Mutating a minibinder against an ArsR family regulator

The starting design is a 68-residue minibinder that rests two helices and a loop against a mostly helical patch of its target, an ArsR family transcriptional regulator from Desulfoluna. None of these binders has been made or assayed, so all structures and binding effects are computed predictions.

Target sequence: MNFNALTEHDVAVKRLAELGNGTRLAIIRYLVNEGPEGVPVGQVQKALGVPPSTLSHHIARLMSAGLLRQERNSRTLYCHAEVSAIDALASYIRSACLCAETA

Starting design: GLFKSREELIAAMLEFVRSQPGQDWFYEQLLEMSEEARTAHLREYFRLNADDYPEARELYRAFVYFFQ

Predicted structure:
Amino acid sequence: MNFNALTEHDVAVKRLAELGNGTRLAIIRYLVNEGPEGVPVGQVQKALGVPPSTLSHHIARLMSAGLLRQERNSRTLYCHAEVSAIDALASYIRSACLCAETA
Amino acid sequence: GLFKSREELIAAMLEFVRSQPGQDWFYEQLLEMSEEARTAHLREYFRLNADDYPEARELYRAFVYFFQ
């Protein structure tokens, strides 16, 4: 079995599982909509309207899947959606599941 | 058992949060909260993580025992 092919499958499964949650998908969509500069974690919390404990849990899961990264700038912790990971997941789904030439 | 007091358990729960990647903001929020709010947020955090992390599950079980 090809380890590279299995790794891509395992990564896709993890990412799909994590994005299959309403709050986690909303976090990613919010971050993408706010743009590439990143969003302070407190602003994400306020916009999503979830408790800090809930947000922290979901952020940790998104980070473990490579869908979100954090960057500290001075006193502020910024969240960034990993757009390249989202693109890679979409490409994998199309190639592995659809076999479409017009992707 | 494993903990002699509620205070010892809360300290262990805070240390677990502090030790986790990507939890710096949540840890900072916990330090600024009232004792009552901190306890409630720790309960929920550990409840959410209990299925994925053995140490979190142990701490959550202890929390339920001490805080009924």
């Amino acid at each position: 079995m090809n380890f590279n092919a299995l790794t891509e499958h395992d990564v896709a499964v993890k990412r799909l599982a994590e994005l299959g949650n309403g709050t986690r998908l909303a976090i990613i969509r919010y971050l993408v909509n706010e743009g590439p500069e990143g969003v302070p974690v407190g602003q994400v919390q306020k916009a999503l309207g979830v408790p800090p404990s809930t947000l922290s849990h979901h952020i940790a899961r998104l980070m473990s899947a490579g869908l979100l990264r954090q960057e500290r700038n001075s006193r502020t912790l910024y969240c960034h959606a990993e757009v390249s990971a989202i693109d890679a997941l979409a490409s994998y789904i199309r190639s592995a599941c659809l076999c479409a030439e017009t992707a | 058992g494993l903990f002699k007091s509620r205070e010892e358990l809360i300290a262990a729960m805070l240390e677990f949060v502090r030790s986790q990647p990507g939890q710096d903001w949540f840890y900072e929020q916990l330090l600024e909260m009232s004792e009552e709010a901190r306890t409630a947020h720790l309960r929920e955090y550990f409840r959410l993580n209990a299925d994925d992390y053995p140490e979190a599950r142990e701490l959550y079980r202890a929390f339920v025992y001490f805080f009924q």

On the binder's second helix, Trp25 lies against target Val41, Gly42, Gln45, Pro52 and Leu55, Phe26 covers target Pro52, Ser53 and Ser56, and Glu28 forms a salt bridge with target Arg72. On its third helix, His41, Tyr45, Leu48, Asn49 and Asp52 follow the target's helical stretch from Pro52 to Arg61. From the binder's loop, Gln23 hydrogen bonds to target Ser56. Each mutant is built from and compared with the best design so far, called the incumbent.

The first mutant combines F26S and H41S, replacing two rings that both lie against target Pro52 and Ser53. It is expected to be a weaker binder, and it has no reliable placement on the target. Serine is probably too small to cover that surface, though the two effects cannot be separated.

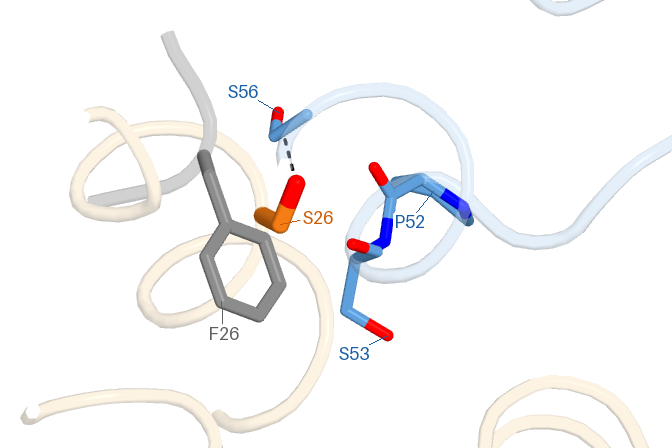
F26S beside target Pro52, Ser53 and Ser56, with the old side chain gray, the new one orange and the target's residues blue. The close-ups each come from a single predicted structure, whose polar contacts are dashed; a bond that most other predictions lack is treated as absent in the text.

E28K and L48A change the glutamate paired with target Arg72 and the leucine resting on target Thr54 and His57. Weaker binding is expected, and the binding mode becomes uncertain. Reversing a charge beside the arginine, shrinking a nonpolar contact, or both could be responsible.

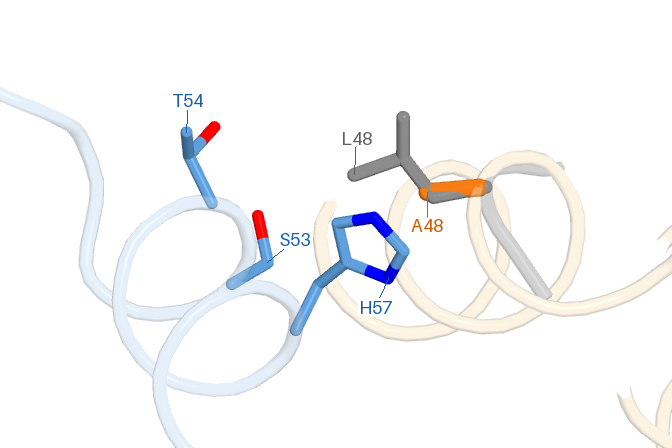
L48A beside target Ser53, Thr54 and His57.

M33I alters a loop methionine that only grazes target Pro52. This mutant is expected to be a weaker binder, with no dependable docked arrangement. So faint a contact does not explain the result.

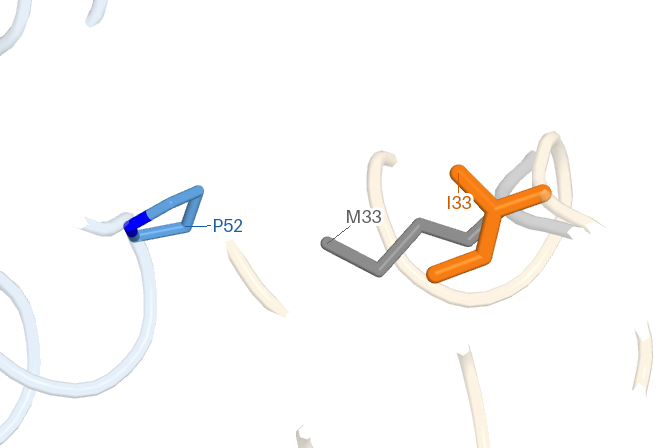
M33I beside target Pro52.

E28R reverses the charge of the glutamate that pairs with target Arg72. The mutant is expected to bind about as well as the incumbent, which stays. Arg28 sits near a like charge, but binder Asp24 takes up the salt bridge, while Trp25 trades target Gly42 and Gln45 for Ser56 and Leu77. Glu28 therefore seems dispensable when a neighboring acid can stand in.

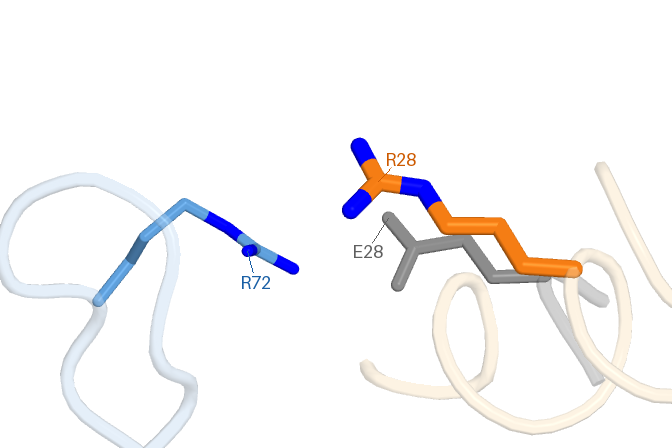
E28R beside target Arg72.

Q23M and Y45F change two residues touching target Ser56, the glutamine also hydrogen bonding to its backbone and side chain. The result is expected to be a stronger binder, and both mutations carry forward. Met23 gives up the hydrogen bonds and lies against target Ser56 and Ala60, while Phe45 keeps the ring contact. Burying polar groups costs them their water, so nonpolar ones may be cheaper here, but neither mutation can be credited alone.

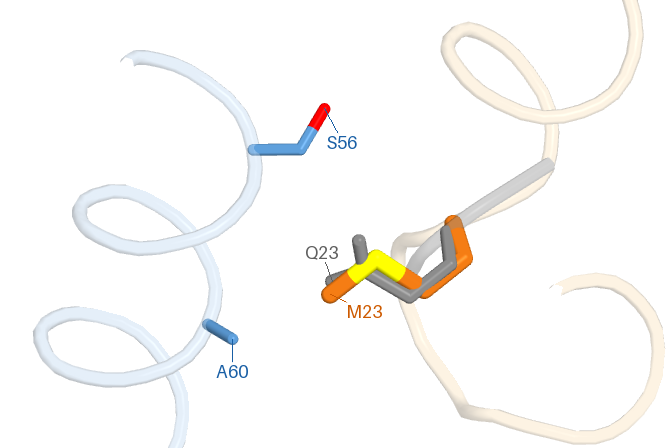
Q23M beside target Ser56 and Ala60.

In the new incumbent, Met33 rests on target Pro52 and Glu44 on target Ser53. With M33W and E44D, it is expected to become a weaker binder. Trp33 still meets the proline, but Asp44 hardly reaches the serine, and Met23 loses target Ala60. The shorter acid may lack reach, or the bulky tryptophan may shift the fit.

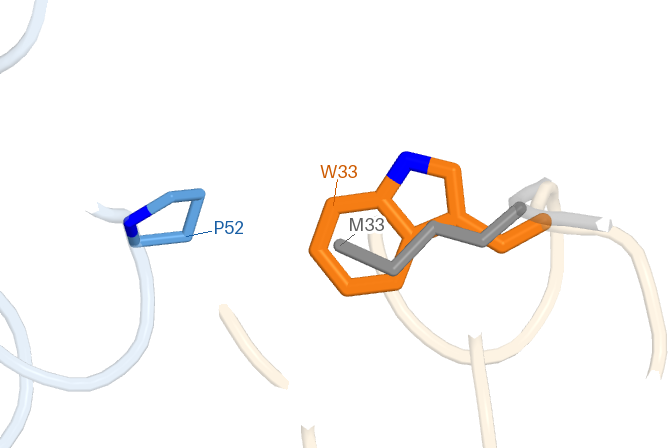
M33W beside target Pro52.

M23Q and N49S replace the methionine on target Ser56 and Ala60 and the asparagine hydrogen bonded to target His57. Expected binding is essentially unchanged, and neither mutation is kept. Gln23 recovers its hydrogen bonds, Ser49 preserves the bond to the histidine, Phe45 gains contact with that same ring, and Met33 leaves target Pro52. Both mutations may be nearly neutral, or their effects may cancel.

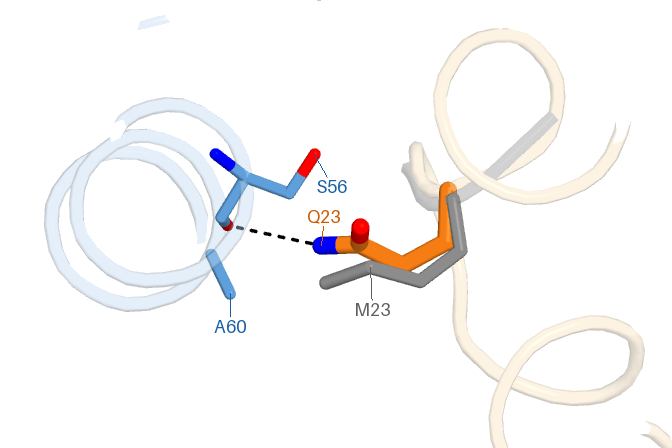
M23Q beside target Ser56 and Ala60.

L48K puts lysine in place of the leucine lying against target His57. This is expected to be a much weaker binder, and no trustworthy complex emerges. As a lone mutation, it suggests that position 48 needs nonpolar packing and cannot easily accommodate a charge.

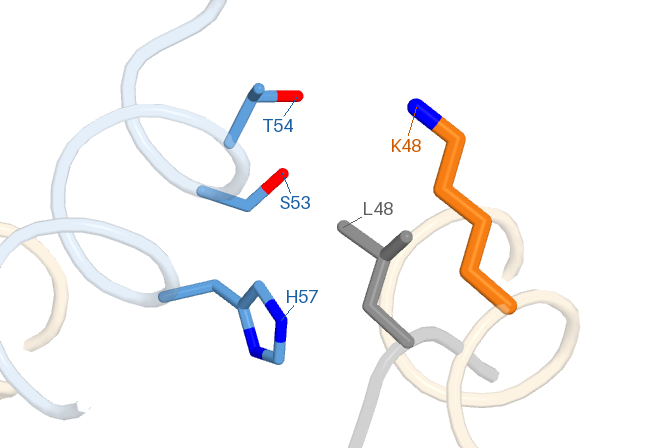
L48K beside target Ser53, Thr54 and His57.

H41N and N49F replace the histidine on target Pro52 and Ser53 and the asparagine bonded to target His57. The pair is expected to weaken binding. Asn41 hydrogen bonds to the backbone and side chain of target Ser53, while Phe49 leans on target His57 and Ala60. Losing the polar bond at position 49, or adding bulk there, may outweigh any gain at 41.

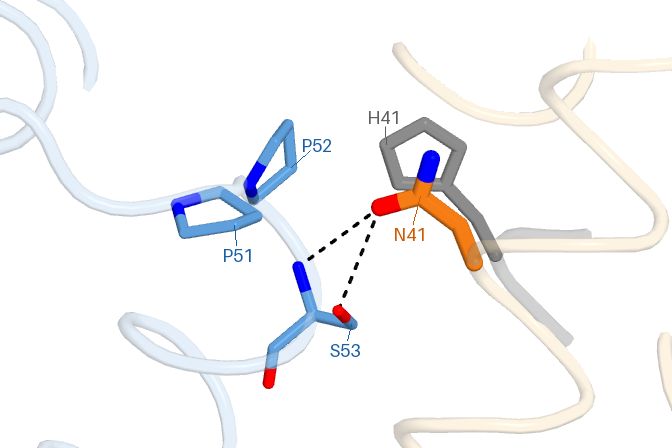
H41N beside target Pro51, Pro52 and Ser53.

D24V and W25F change an aspartate that pairs with target Arg72 in this incumbent and the tryptophan spanning target Val41, Gly42, Gln45, Pro52 and Leu55. A much weaker binder is expected. Val24 touches target Leu77 but offers no salt bridge, and Phe25 falls short of target Leu55. Nearby contacts rearrange too, with Phe26 exchanging its packing on target Ser56 for a backbone hydrogen bond. Both the lost charge and the smaller ring are plausible causes.

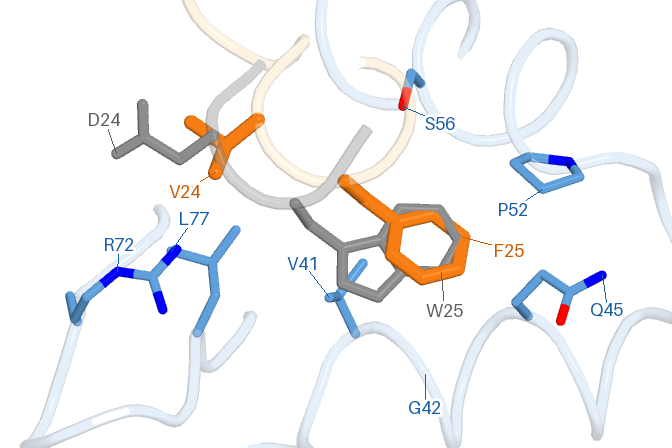
W25F and D24V beside target Val41, Gly42, Gln45, Pro52, Ser56, Arg72 and Leu77.

G22E and M33E place acids at two loop positions, where glycine brushes target Met63 and Gln70 and methionine meets target Pro52. The mutant is expected to bind far more weakly, and its position on the target is unresolved. Charges may sit poorly near these partly nonpolar surfaces, and glycine may permit a backbone shape that glutamate resists.

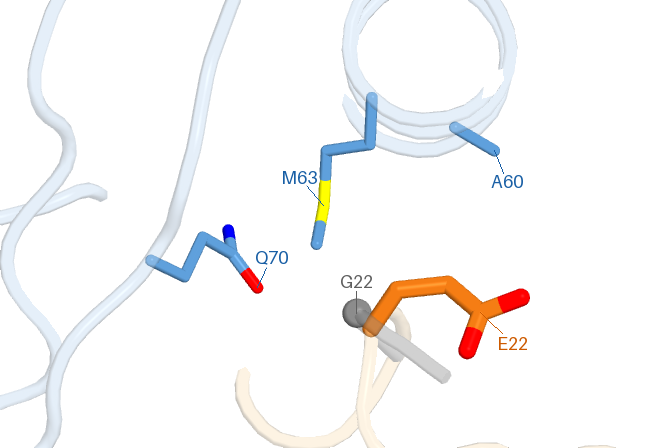
G22E beside target Ala60, Met63 and Gln70.

D24T and M33L exchange the aspartate paired with target Arg72 and the methionine on target Pro52. This one is expected to be a weaker binder. Thr24 only skims target Arg72 and Leu77, Leu33 makes no lasting contact, and Met23 slips off target Ser56. The missing salt bridge and the lost packing could each contribute.

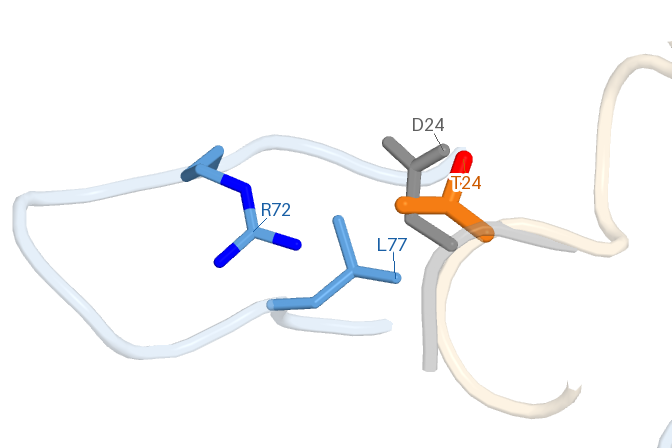
D24T beside target Arg72 and Leu77.

F26D swaps the ring covering target Pro52, Ser53 and Ser56 for an aspartate. On its own, it is expected to make a much weaker binder, with no well-defined complex. The likely reason is that a small, charged group cannot replace a broad nonpolar face in the middle of the interface.

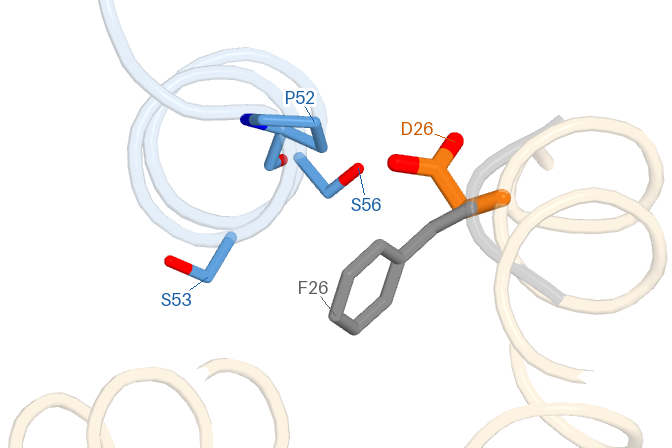
F26D, laid onto the incumbent's pose, beside target Pro52, Ser53 and Ser56.

Another mutant pairs F26D with L48N, changing that same ring and the leucine on target His57. Binding is again expected to be far weaker, with no reliable placement. Since F26D alone does comparable damage, this says little about asparagine at position 48.

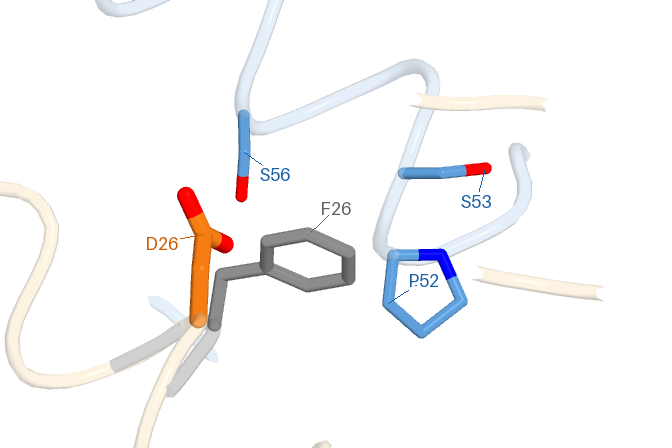
F26D from the double mutant, laid onto the incumbent's pose, beside target Pro52, Ser53 and Ser56.

E28Q and L48R replace the glutamate paired with target Arg72 and the leucine against target His57. The combination is expected to be a much weaker binder and cannot be docked with confidence. Suspicion falls on L48R, because lysine there is costly and position 28 earlier tolerates arginine, but this remains an inference.

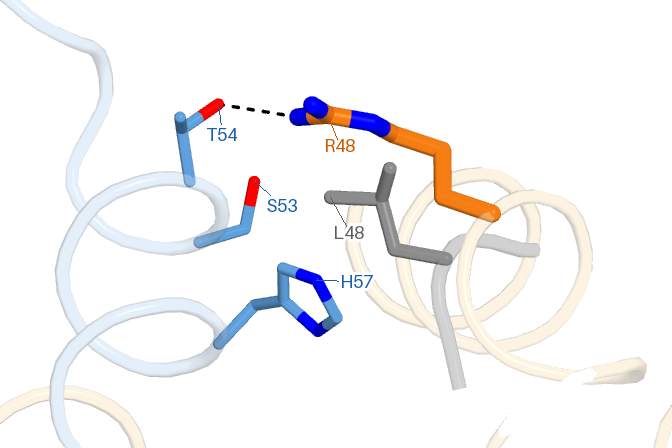
L48R beside target Ser53, Thr54 and His57.

M23E and F26M alter the methionine on target Ser56 and Ala60 and the phenylalanine over target Pro52, Ser53 and Ser56. Much weaker binding is expected, and the geometry of the complex is uncertain. A flexible methionine may be a poor substitute for a flat ring, and the new glutamate may be costly to bury.

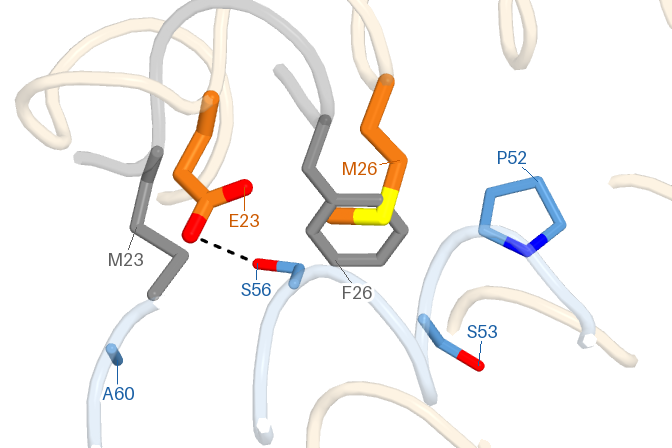
F26M and M23E beside target Pro52, Ser53, Ser56 and Ala60.

F26I and D52E change the same phenylalanine and the binder aspartate that pairs with target Arg61. This mutant is expected to be a far weaker binder, again without a settled binding mode. One position stays nonpolar and the other acidic, so shape or length probably matters at one or both.

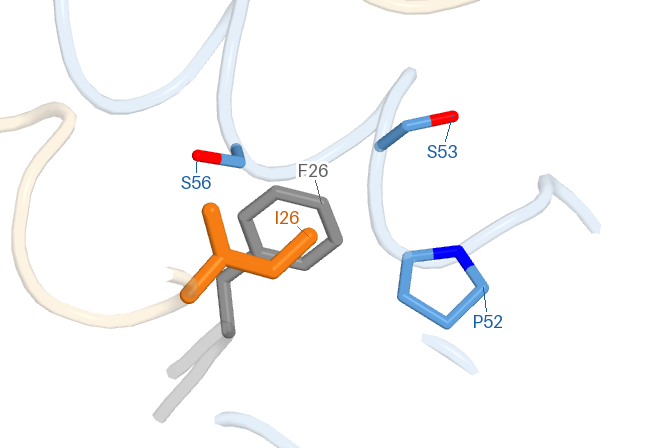
F26I beside target Pro52, Ser53 and Ser56.

H41E puts glutamate in place of the histidine resting on target Pro52 and Ser53. It is expected to be a stronger binder and becomes the incumbent. Glu41 touches target Ser53 and hydrogen bonds to its backbone and side chain, although Met23 loses target Ala60. That serine lies near the start of a helix, where free backbone NH groups often welcome a negative charge. Asn41 makes similar bonds in the earlier mutant, so the difference may come from the charge or from the N49F that accompanies it there.

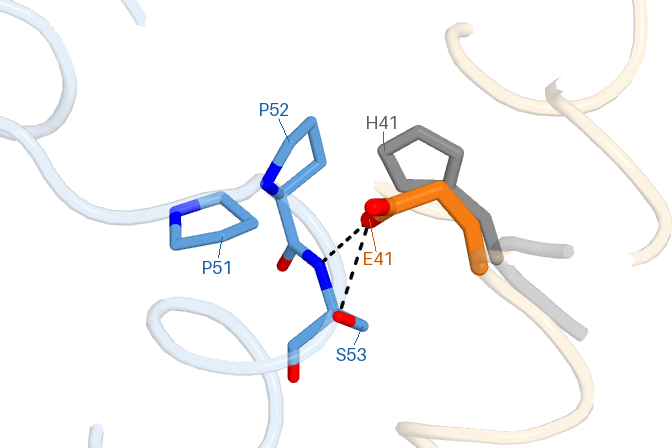
H41E beside target Pro51, Pro52 and Ser53.

R43K and N49S change an arginine with no persistent target contact and the asparagine bonded to target His57. Together they are expected to give a stronger binder, and both are kept. Lys43 makes no stable contact either, Ser49 retains the hydrogen bond, and Phe45 now reaches target His57. That extra contact appears in both mutants carrying N49S, suggesting that serine leaves room for the ring. The earlier one shows no net gain, however, so the credit cannot go to N49S alone.

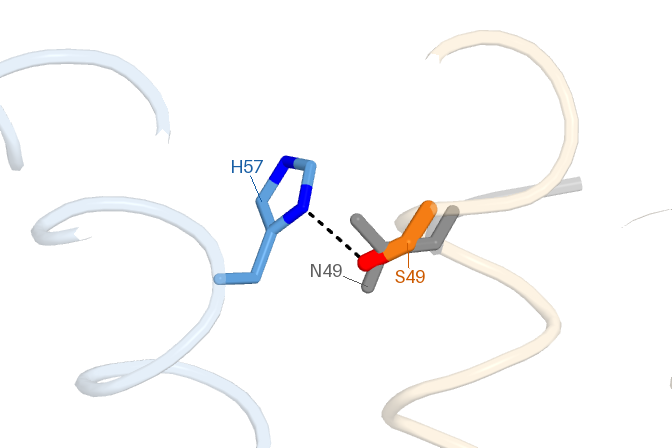
N49S beside target His57.

This incumbent is the best design overall. It carries Q23M, H41E, R43K, Y45F and N49S, and is expected to be a much stronger binder than the starting design, with a confidently predicted interface.

Final design: GLFKSREELIAAMLEFVRSQPGMDWFYEQLLEMSEEARTAELKEFFRLSADDYPEARELYRAFVYFFQ

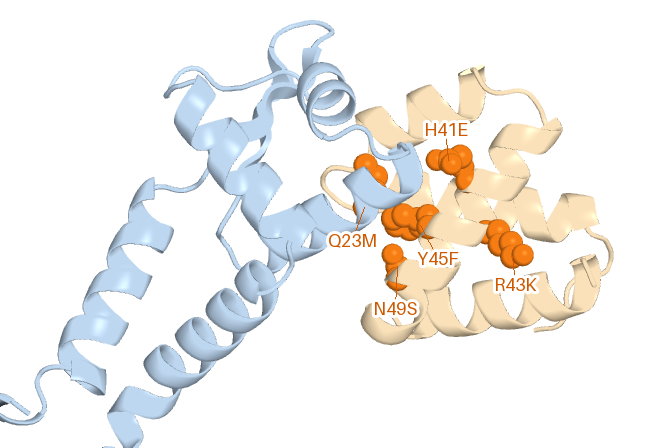
The final complex, with the target pale blue, the binder pale orange and the side chains that differ from the start as orange spheres.

For this target, the predictions favor a nonpolar center on the binder: Phe26 over target Pro52, Ser53 and Ser56, and Leu48 against target Thr54 and His57. Single mutations support both positions. Paired mutations also point, less firmly, to Trp25 reaching target Leu55, and to Met23 and Phe45 around target Ser56.

Around that center, they favor well-placed polar groups, most clearly Glu41 bonding to target Ser53. The best design also has a small hydrogen-bonding residue at 49 for target His57, and aspartates at 24 and 52 for target Arg72 and Arg61. Position 28 appears more forgiving, while Met33 and probably Gly22 are best left in place. The predictions argue against charge at 26 or 48, against giving up the ring at 26, and, more tentatively, against a smaller ring at 25, an uncharged residue at 24 or a bulky one at 49.